# A nanobody against a Staphylococcus acetyltransferase

The target is an acetyltransferase from Staphylococcus: MTIRCAKDNELKLINKVIPKLFKEAMMVNFDLSDASLRDMSNQLLLQGAKYYVLIEENICKGFVLIDKKTDYLEQQDYGFIYELYVFEGYRRQGFAKKLIYFVNDFFKSQHIGEVRLNVNVQNKARLLYEKVGFQERNITMSMKVVE

The starting nanobody, numbered sequentially along its chain, is: QVQLQESGGGLVAAGGSLRLSCAASGNINPLMVMGWYRQAPGKERELVASITYGGIADYADSVKGRFTISRDNAKNTVYLAMASLKPEDTAVYYCAAVDLAGVLQIGGGRPPEFYWGQGTQVTVSS

A model of the two together, with the target as the first chain:
């Protein structure tokens, strides 16, 4: 099992499947073209984010898109996970945890002491994130204003 | 948090033109897609046009060739140039930004987070 920076062939694979993955994950019919969905991830690459792929038995089983960000209020750098995905058929086999541990070690080697991500409060993966050491930082709350 | 403010709506004769503007402020990021939705009386809100940070535009079939969306990233402003307007284009037009950060996460992503403007009325008279 290897986790490494994506090569051109894995980048092409990810780019090809990104629209399908977004449409499945959004759980709503969203009127964005494949080109628009690809451009969103491409903009992050242009700004310095990088894909890392999990390879086992010569198969890409998952990937993560990460970058370093700066918190100007706390005056520190932190790692950020923009995308974290395990392909259908390979889930519930510990690959997500392995990708997260890789990201932790990756930023630790750069002397960055914190990794952040955004997740919906209803996402069941919160249990995984909490188990591997993530803690809540910000919560957006809403109240309907109706009678 | 993202705040959106529309301008440029009004009354116009069929065949005329209007240009809508939407200024965005707050935490704008490259994963945000900006665009315009519209809602006519008695109908559901529908996408009119959208544009990515990189300038990739999508249009509803009903407006293709007549409407043009553009984006000035330095000003965080999106524009909708509307030409050859028809009475069926009459609606409240809403600026929208959608944040897709975290959508591709383990265990199912989070739903997209939408930010909406207050809307601007466009009325096309016969």
């Amino acid at each position: 099992m290897t986790i490494r920076c994506a090569k051109d062939n894995e980048l092409k694979l990810i780019n090809k499947v990104i629209p399908k993955l977004f449409k499945e994950a959004m759980m709503v019919n969203f009127d964005l073209s494949d080109a628009s969905l690809r451009d969103m991830s491409n903009q992050l690459l242009l700004q310095g984010a990088k894909y890392y792929v999990l390879i086992e038995e010569n198969i890409c089983k998952g990937f993560v898109l990460i970058d370093k960000k700066t918190d100007y209020l706390e005056q520190q750098d932190y790692g950020f996970i923009y995308e974290l995905y395990v392909f259908e058929g390979y889930r519930r086999q510990g690959f997500a945890k392995k990708l997260i541990y890789f990201v932790n070690d990756f930023f630790k080697s750069q002397h960055i002491g914190e990794v952040r991500l955004n997740v919906n409060v209803q996402n069941k993966a919160r249990l995984l994130y909490e188990k591997v050491g993530f803690q809540e930082r910000n919560i957006t709350m809403s109240m309907k204003v109706v009678e | 948090q993202v705040q959106l403010q529309e301008s440029g709506g009004g009354l116009v004769a069929a065949g005329g033109s209007l240009r809508l503007s939407c200024a965005a402020s707050g935490n704008i990021n490259p994963l945000m897609v900006m665009g315009w939705y519209r809602q006519a009386p008695g109908k559901e809100r529908e996408l009119v046009a959208s544009i990515t940070y990189g300038g990739i535009a999508d249009y509803a079939d009903s407006v293709k060739g007549r409407f043009t969306i553009s984006r000035d990233n330095a000003k965080n402003t999106v524009y909708l140039a509307m030409a050859s307007l028809k009475p069926e284009d009459t609606a409240v037009y809403y600026c929208a930004a959608v944040d897709l950060a975290g959508v591709l996460q383990i265990g199912g992503g989070r739903p997209p987070e939408f930010y909406w403007g207050q809307g601007t009325q466009v009325t096309v008279s016969s």

All structures and outcomes here come from computation, and none is an experimental measurement.

## 1. D58Y

The way I see it, D58Y is a large loss for predicted binding. In CDR2 of the starting binder, D58 hydrogen-bonds to the target's S33 and S36, including the backbone of S33. Tyrosine probably cannot reproduce the bonding of this compact carboxylate, and the candidate has no reliable modelled pose. D58 stays.

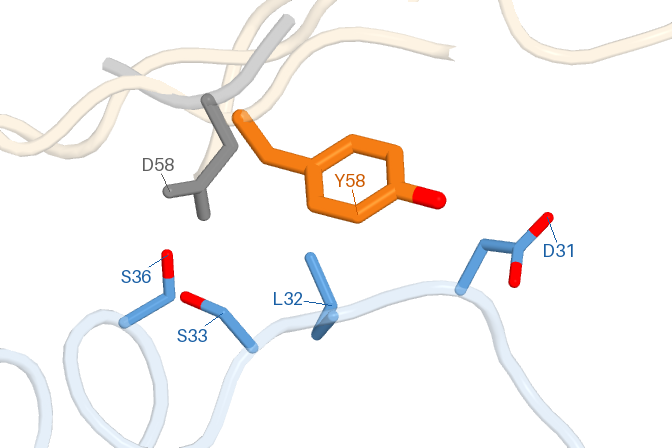
D58Y beside target D31, L32, S33 and S36, with the old side chain gray, the new one orange and target residues blue. Dashes in these pictures mark polar contacts in a single prediction; the description keeps to bonds found in a majority of the models.

## 2. T52S

As for T52S, the binder ends up with far weaker predicted binding. T52, in CDR2, rests against S36 and D39 of a target helix and hydrogen-bonds to D39. Serine retains the hydroxyl, yet the complex cannot be modelled with confidence. The missing methyl may supply packing or orient that hydroxyl, and threonine is kept.

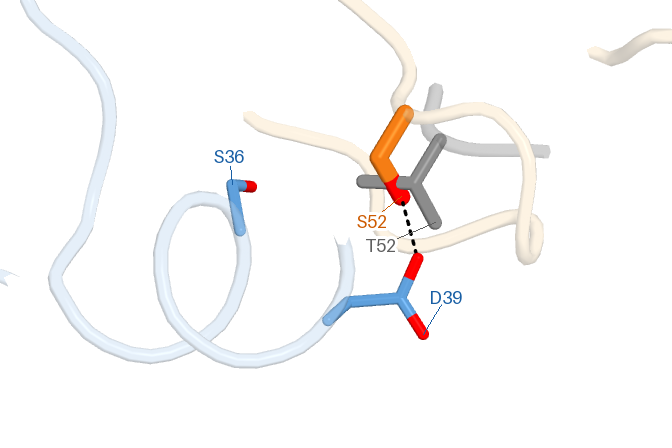
T52S with target S36 and D39.

## 3. P30L and G54K

For P30L with G54K, the prediction is much worse binding. The binder's P30, in CDR1, only grazes target Q47, while G54 in CDR2 hydrogen-bonds through its backbone to target D39. Lysine might complement that acid, but it could also distort a turn that relies on glycine. No dependable pose emerges to separate the two effects, and both mutations are dropped.

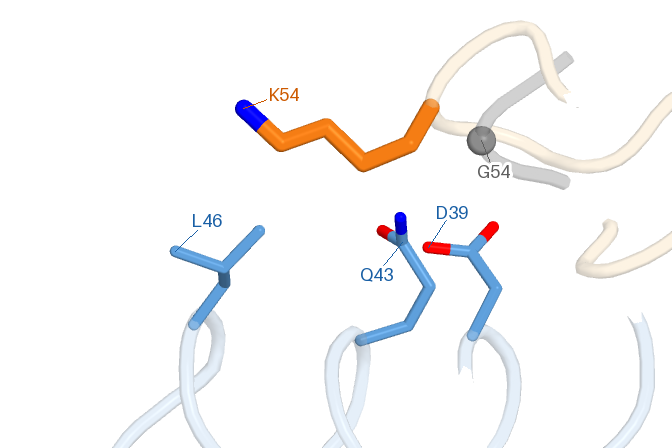
G54K with target D39, Q43 and L46.

## 4. D58L

D58L seems to diminish predicted affinity sharply. Leucine is close to aspartate in shape but cannot make its side-chain hydrogen bonds to target S33 and S36, and the binder's placement becomes uncertain. Together with D58Y, this suggests that the site needs polar bonding that hydrophobic bulk cannot replace. The starting sequence remains the best design so far.

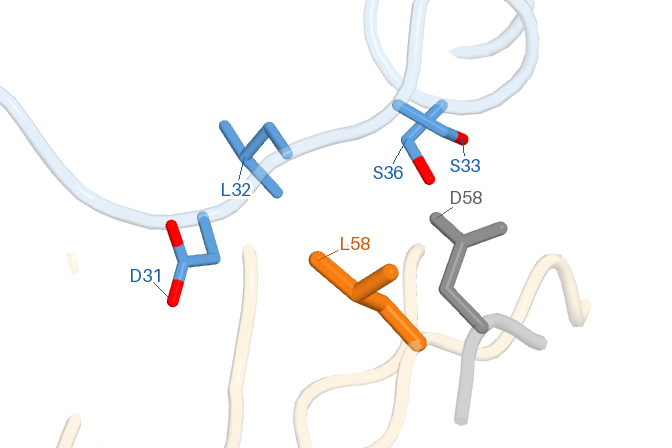
D58L with target D31, L32, S33 and S36.

## 5. I106L and G108D

With I106L and G108D, both in CDR3, predicted binding improves. Like isoleucine, L106 makes backbone hydrogen bonds to target L84 and N123 and lies against L84, Y85 and A96. It trades contact with target V86 and A125 for Y129, so moving the branch point may suit this largely hydrophobic pocket.

D108 gives up glycine's backbone bond to target N123 and only brushes Q122, N123 and K124. Elsewhere, the binder's P30 gains target L44 and its L104 gains I18, while contacts with V119 and N120 recede. Neither mutation can be credited alone, and both are carried forward.

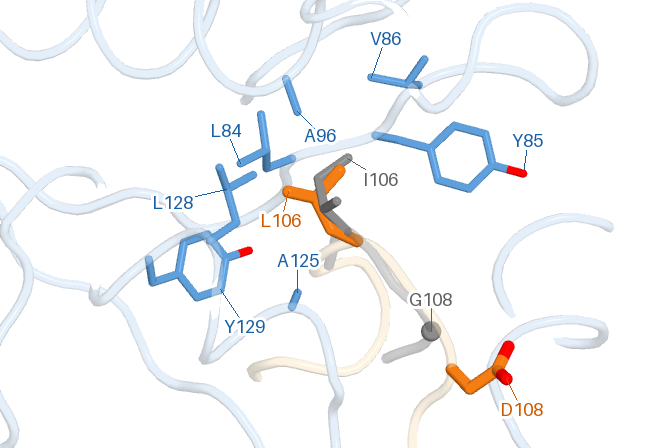
I106L and G108D, with target L84, Y85, V86, A96, A125, L128 and Y129.

## 6. G55P and G102R

With G55P and G102R, this binder is expected to grip the target far less well. G55 in CDR2 lies lightly against target D39, as does G102 in CDR3 against N118. Neither replacement finds a lasting contact. The binder shifts, losing packing on target I18, A25 and L44. Proline's rigidity or arginine's bulk could be responsible, and both glycines are retained.

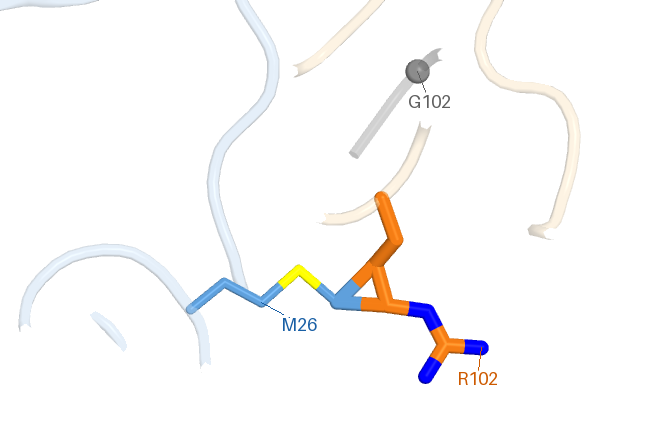
G102R near target M26, with the old binder laid onto the new pose.

## 7. P30Y and P112S

In my reading, P30Y with P112S is a major loss for modelled binding. In the best design so far, P30 sits on target Q43, L44 and Q47. Tyrosine adds a hydrogen bond to Q43 but leaves L44, while S112 in CDR3 loses proline's faint touch on target M26.

The pose moves, and the binder's L31 comes away from target M40 and L44 as other contacts form. The new hydrogen bond apparently cannot pay for the rearrangement, whichever mutation causes it. Neither is kept.

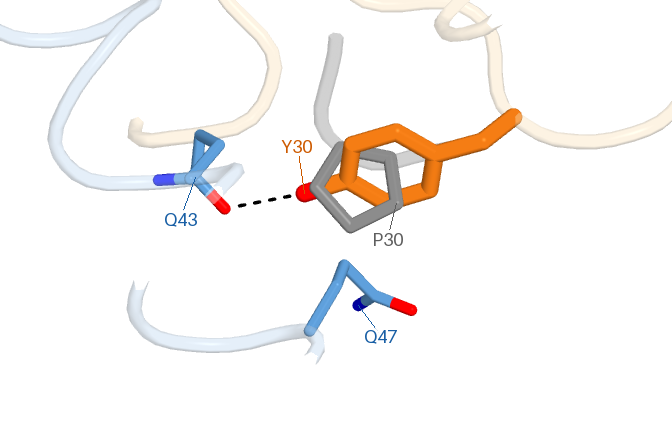
P30Y with target Q43 and Q47, the old binder laid onto the new pose.

## 8. L31N and G107Y

As for L31N with G107Y, the binder ends up binding worse in the prediction. In CDR1, N31 keeps leucine's contact with target L44 but loses M40. In CDR3, Y107 reaches target E24, A25 and Y85, where glycine only skimmed N123. Meanwhile the binder's L106 loses its backbone bond to N123, and its P30 leaves L44. The ring's added packing may come at its neighbour's expense, though the two mutations are not separated. The pair is set aside.

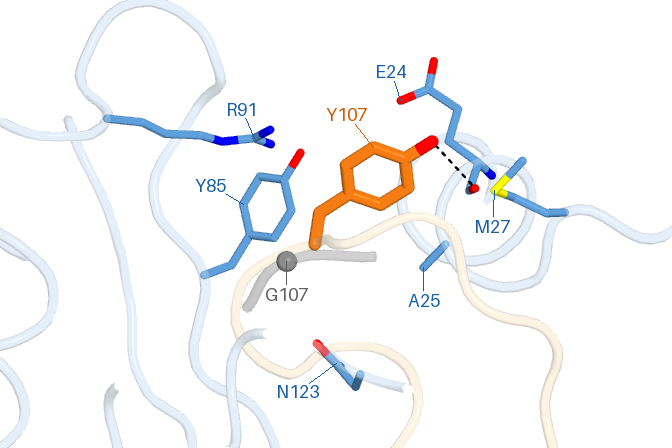
G107Y with target E24, A25, M27, Y85, R91 and N123.

## 9. T52Y and D108K

For T52Y with D108K, the computed call is far worse. Tyrosine puts a large ring where the binder's T52 fits against target S36 and D39. Lysine reverses the charge of the binder's D108, which lies loosely by target Q122, N123 and K124. Crowding and charge repulsion are both plausible, but the candidate yields no trustworthy pose in which to check them. It is discarded.

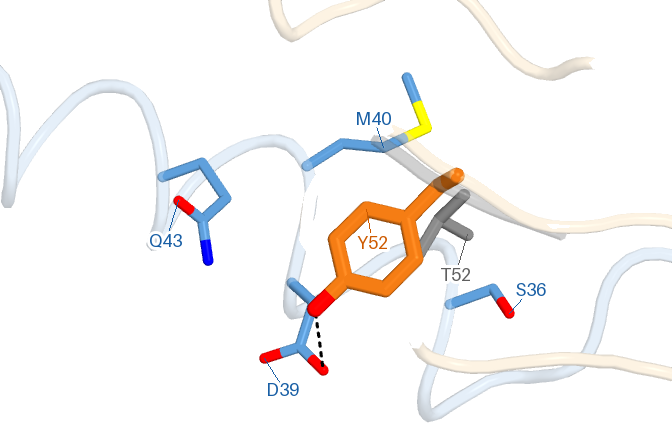
T52Y with target S36, D39, M40 and Q43.

## 10. R110G

R110G seems to enhance predicted affinity. In CDR3, R110 leans on target Q122 and hydrogen-bonds through its backbone to N120. After the mutation, G110 and neighbouring G109 both form backbone-to-backbone hydrogen bonds with target A25. The binder's D108 also gains packing on M27 and a backbone bond to N123.

Glycine's flexibility probably lets the loop settle against the target's main chain, outweighing some lost packing on V28, M40 and L44. This becomes the best design so far.

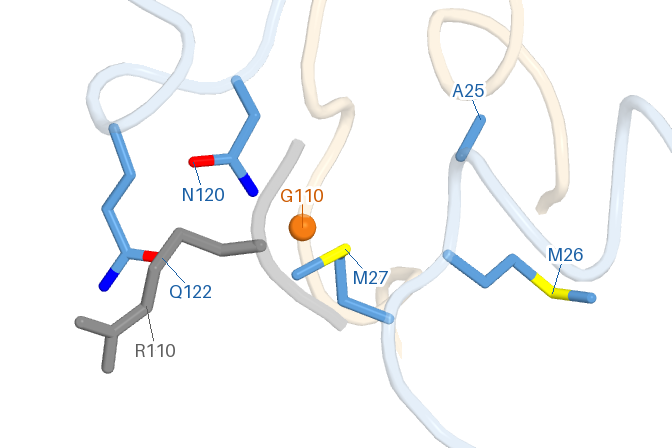
R110G with target A25, M26, M27, N120 and Q122.

## 11. Q105N

With Q105N, predicted binding weakens greatly. The side chain of Q105, in CDR3, hydrogen-bonds to target Y129 and to the backbone of I81 and Y82, while its own backbone bonds to N123. Asparagine makes none of these bonds and merely brushes target A25, L84 and Y85. The adjacent binder residue L104 also loses its backbone pairing with L84. The same amide on a shorter stem apparently cannot reach its partners, so Q105 stays.

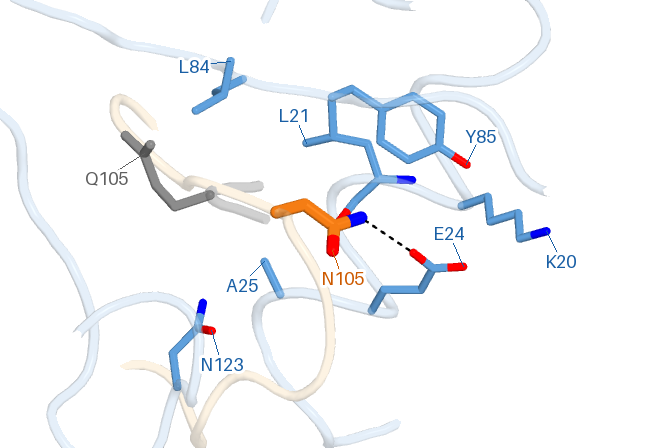
Q105N with target K20, L21, E24, A25, L84, Y85 and N123.

## 12. G102A

With G102A, the modelled grip on the target is much poorer. Alanine packs against target N118 and V119, which this CDR3 glycine hardly touches. However, the binder's L104 loses target I18 and Y85, and its Q105 loses the backbone bond to N123. Even a methyl group may disturb the loop's path, a reading consistent with the earlier candidate containing G102R. Glycine is retained.

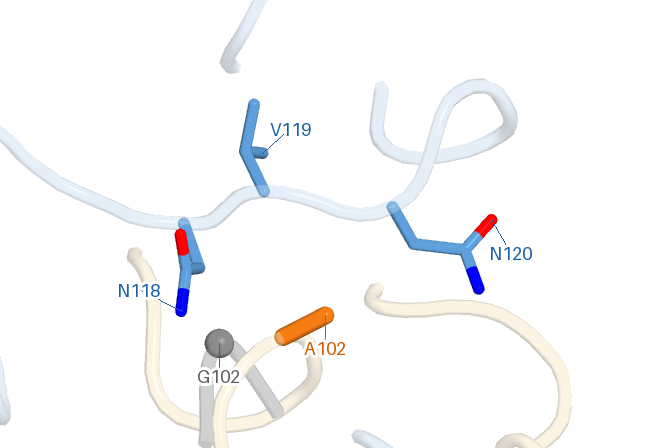
G102A with target N118, V119 and N120.

## 13. L31G

The way I see it, L31G is a gain for predicted binding. The CDR1 leucine rests on target L44, whereas glycine has only glancing contact with M40 and L44. The binder's P30 now packs against L44 and Q47, and its L100 gains F22, although its L104 loses I18. Removing the side chain may let the neighbouring proline seat better on the target helix. G31 joins the best design so far.

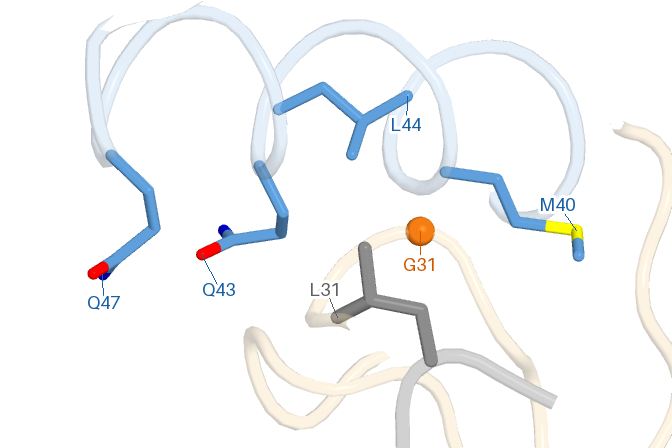
L31G with target M40, Q43, L44 and Q47.

## 14. P30I

As for P30I, the binder ends up with lower computed affinity. Isoleucine touches the same target residues as the CDR1 proline, Q43, L44 and Q47, so local contacts do not explain the result. Farther away, CDR3 loses packing on target F22 and F80 while gaining I18 and a hydrogen bond to the backbone of N118. Proline may help by holding CDR1 in shape, and it is kept.

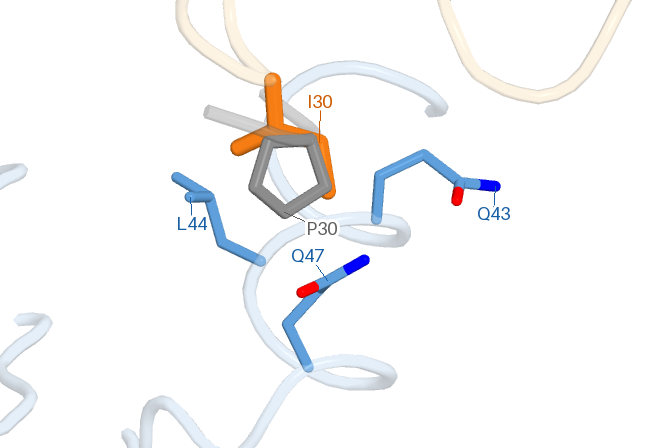
P30I with target Q43, L44 and Q47.

## 15. Y53V and A101L

For Y53V with A101L, the predicted verdict is much worse. Y53 in CDR2 lies against target Q43, whereas the smaller valine scarcely reaches D39 or Q43. In CDR3, L101 contacts target Y82 in place of alanine's partner F80, and the binder's P112 loses F30. Too little side chain at one site or too much at the other could explain the decline. Neither mutation goes forward.

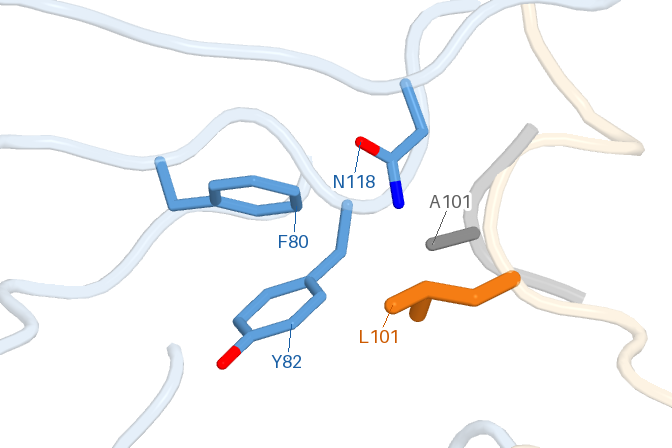
A101L with target F80, Y82 and N118.

## 16. V98D

V98D seems to cut expected affinity severely. V98, in CDR3, packs against the aromatic ring of target F30. Aspartate would put a charge against that nonpolar surface, probably at a high cost in lost hydration. The prediction offers no convincing bound arrangement, and valine stays.

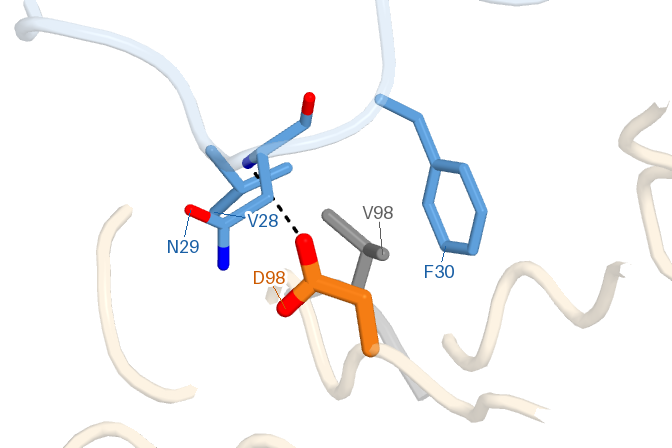
V98D with target V28, N29 and F30.

## The resulting design

The best design overall is candidate 13, which carries L31G, I106L, G108D and R110G. Its interface is modelled with confidence, and its predicted binding is far better than that of the starting nanobody.

Its sequence is: QVQLQESGGGLVAAGGSLRLSCAASGNINPGMVMGWYRQAPGKERELVASITYGGIADYADSVKGRFTISRDNAKNTVYLAMASLKPEDTAVYYCAAVDLAGVLQLGDGGPPEFYWGQGTQVTVSS

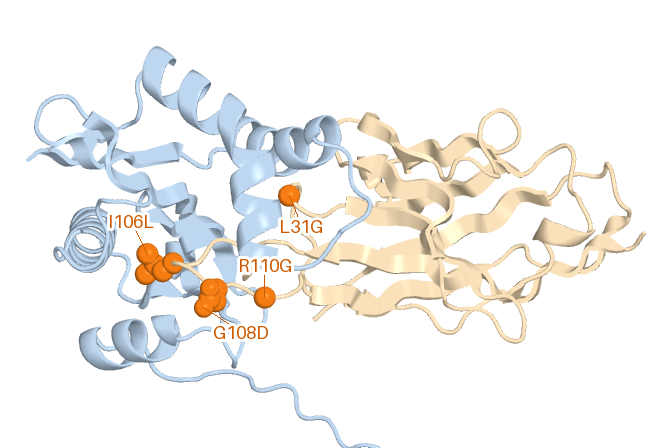
The final complex, with the target pale blue, the binder pale orange and side chains that differ from the start as orange spheres.

## What this target wants from a binder

The predictions favor a CDR3 that combines hydrophobic packing with well-placed hydrogen bonds. The binder's L104 and L106 pair with the backbone of target L84, with L104 packing near L21, F22 and F63, and L106 near Y85, A96 and Y129. Between them, position 105 needs glutamine's reach to target I81, Y82 and Y129. Nonpolar binder residues V98, L100, V103, P112 and F114 together cover target F22, M26 and F30.

In CDR2, the predictions favor threonine at 52 against target S36 and D39, and aspartate at 58 to bond with S33 and S36. In CDR1, they favor proline at 30 against target Q43, L44 and Q47. Glycine is preferred at binder positions 31, 102 and 110, probably because it gives neighbouring residues room or lets the backbone approach the target.

The changes to avoid, by these predictions, are shortening the binder's T52 or Q105, replacing its D58 with a hydrophobic residue, placing a charge against target F30, and adding a side chain at binder position 102. A new contact at the mutated site appears to be worth little if it unseats the rest of the loop.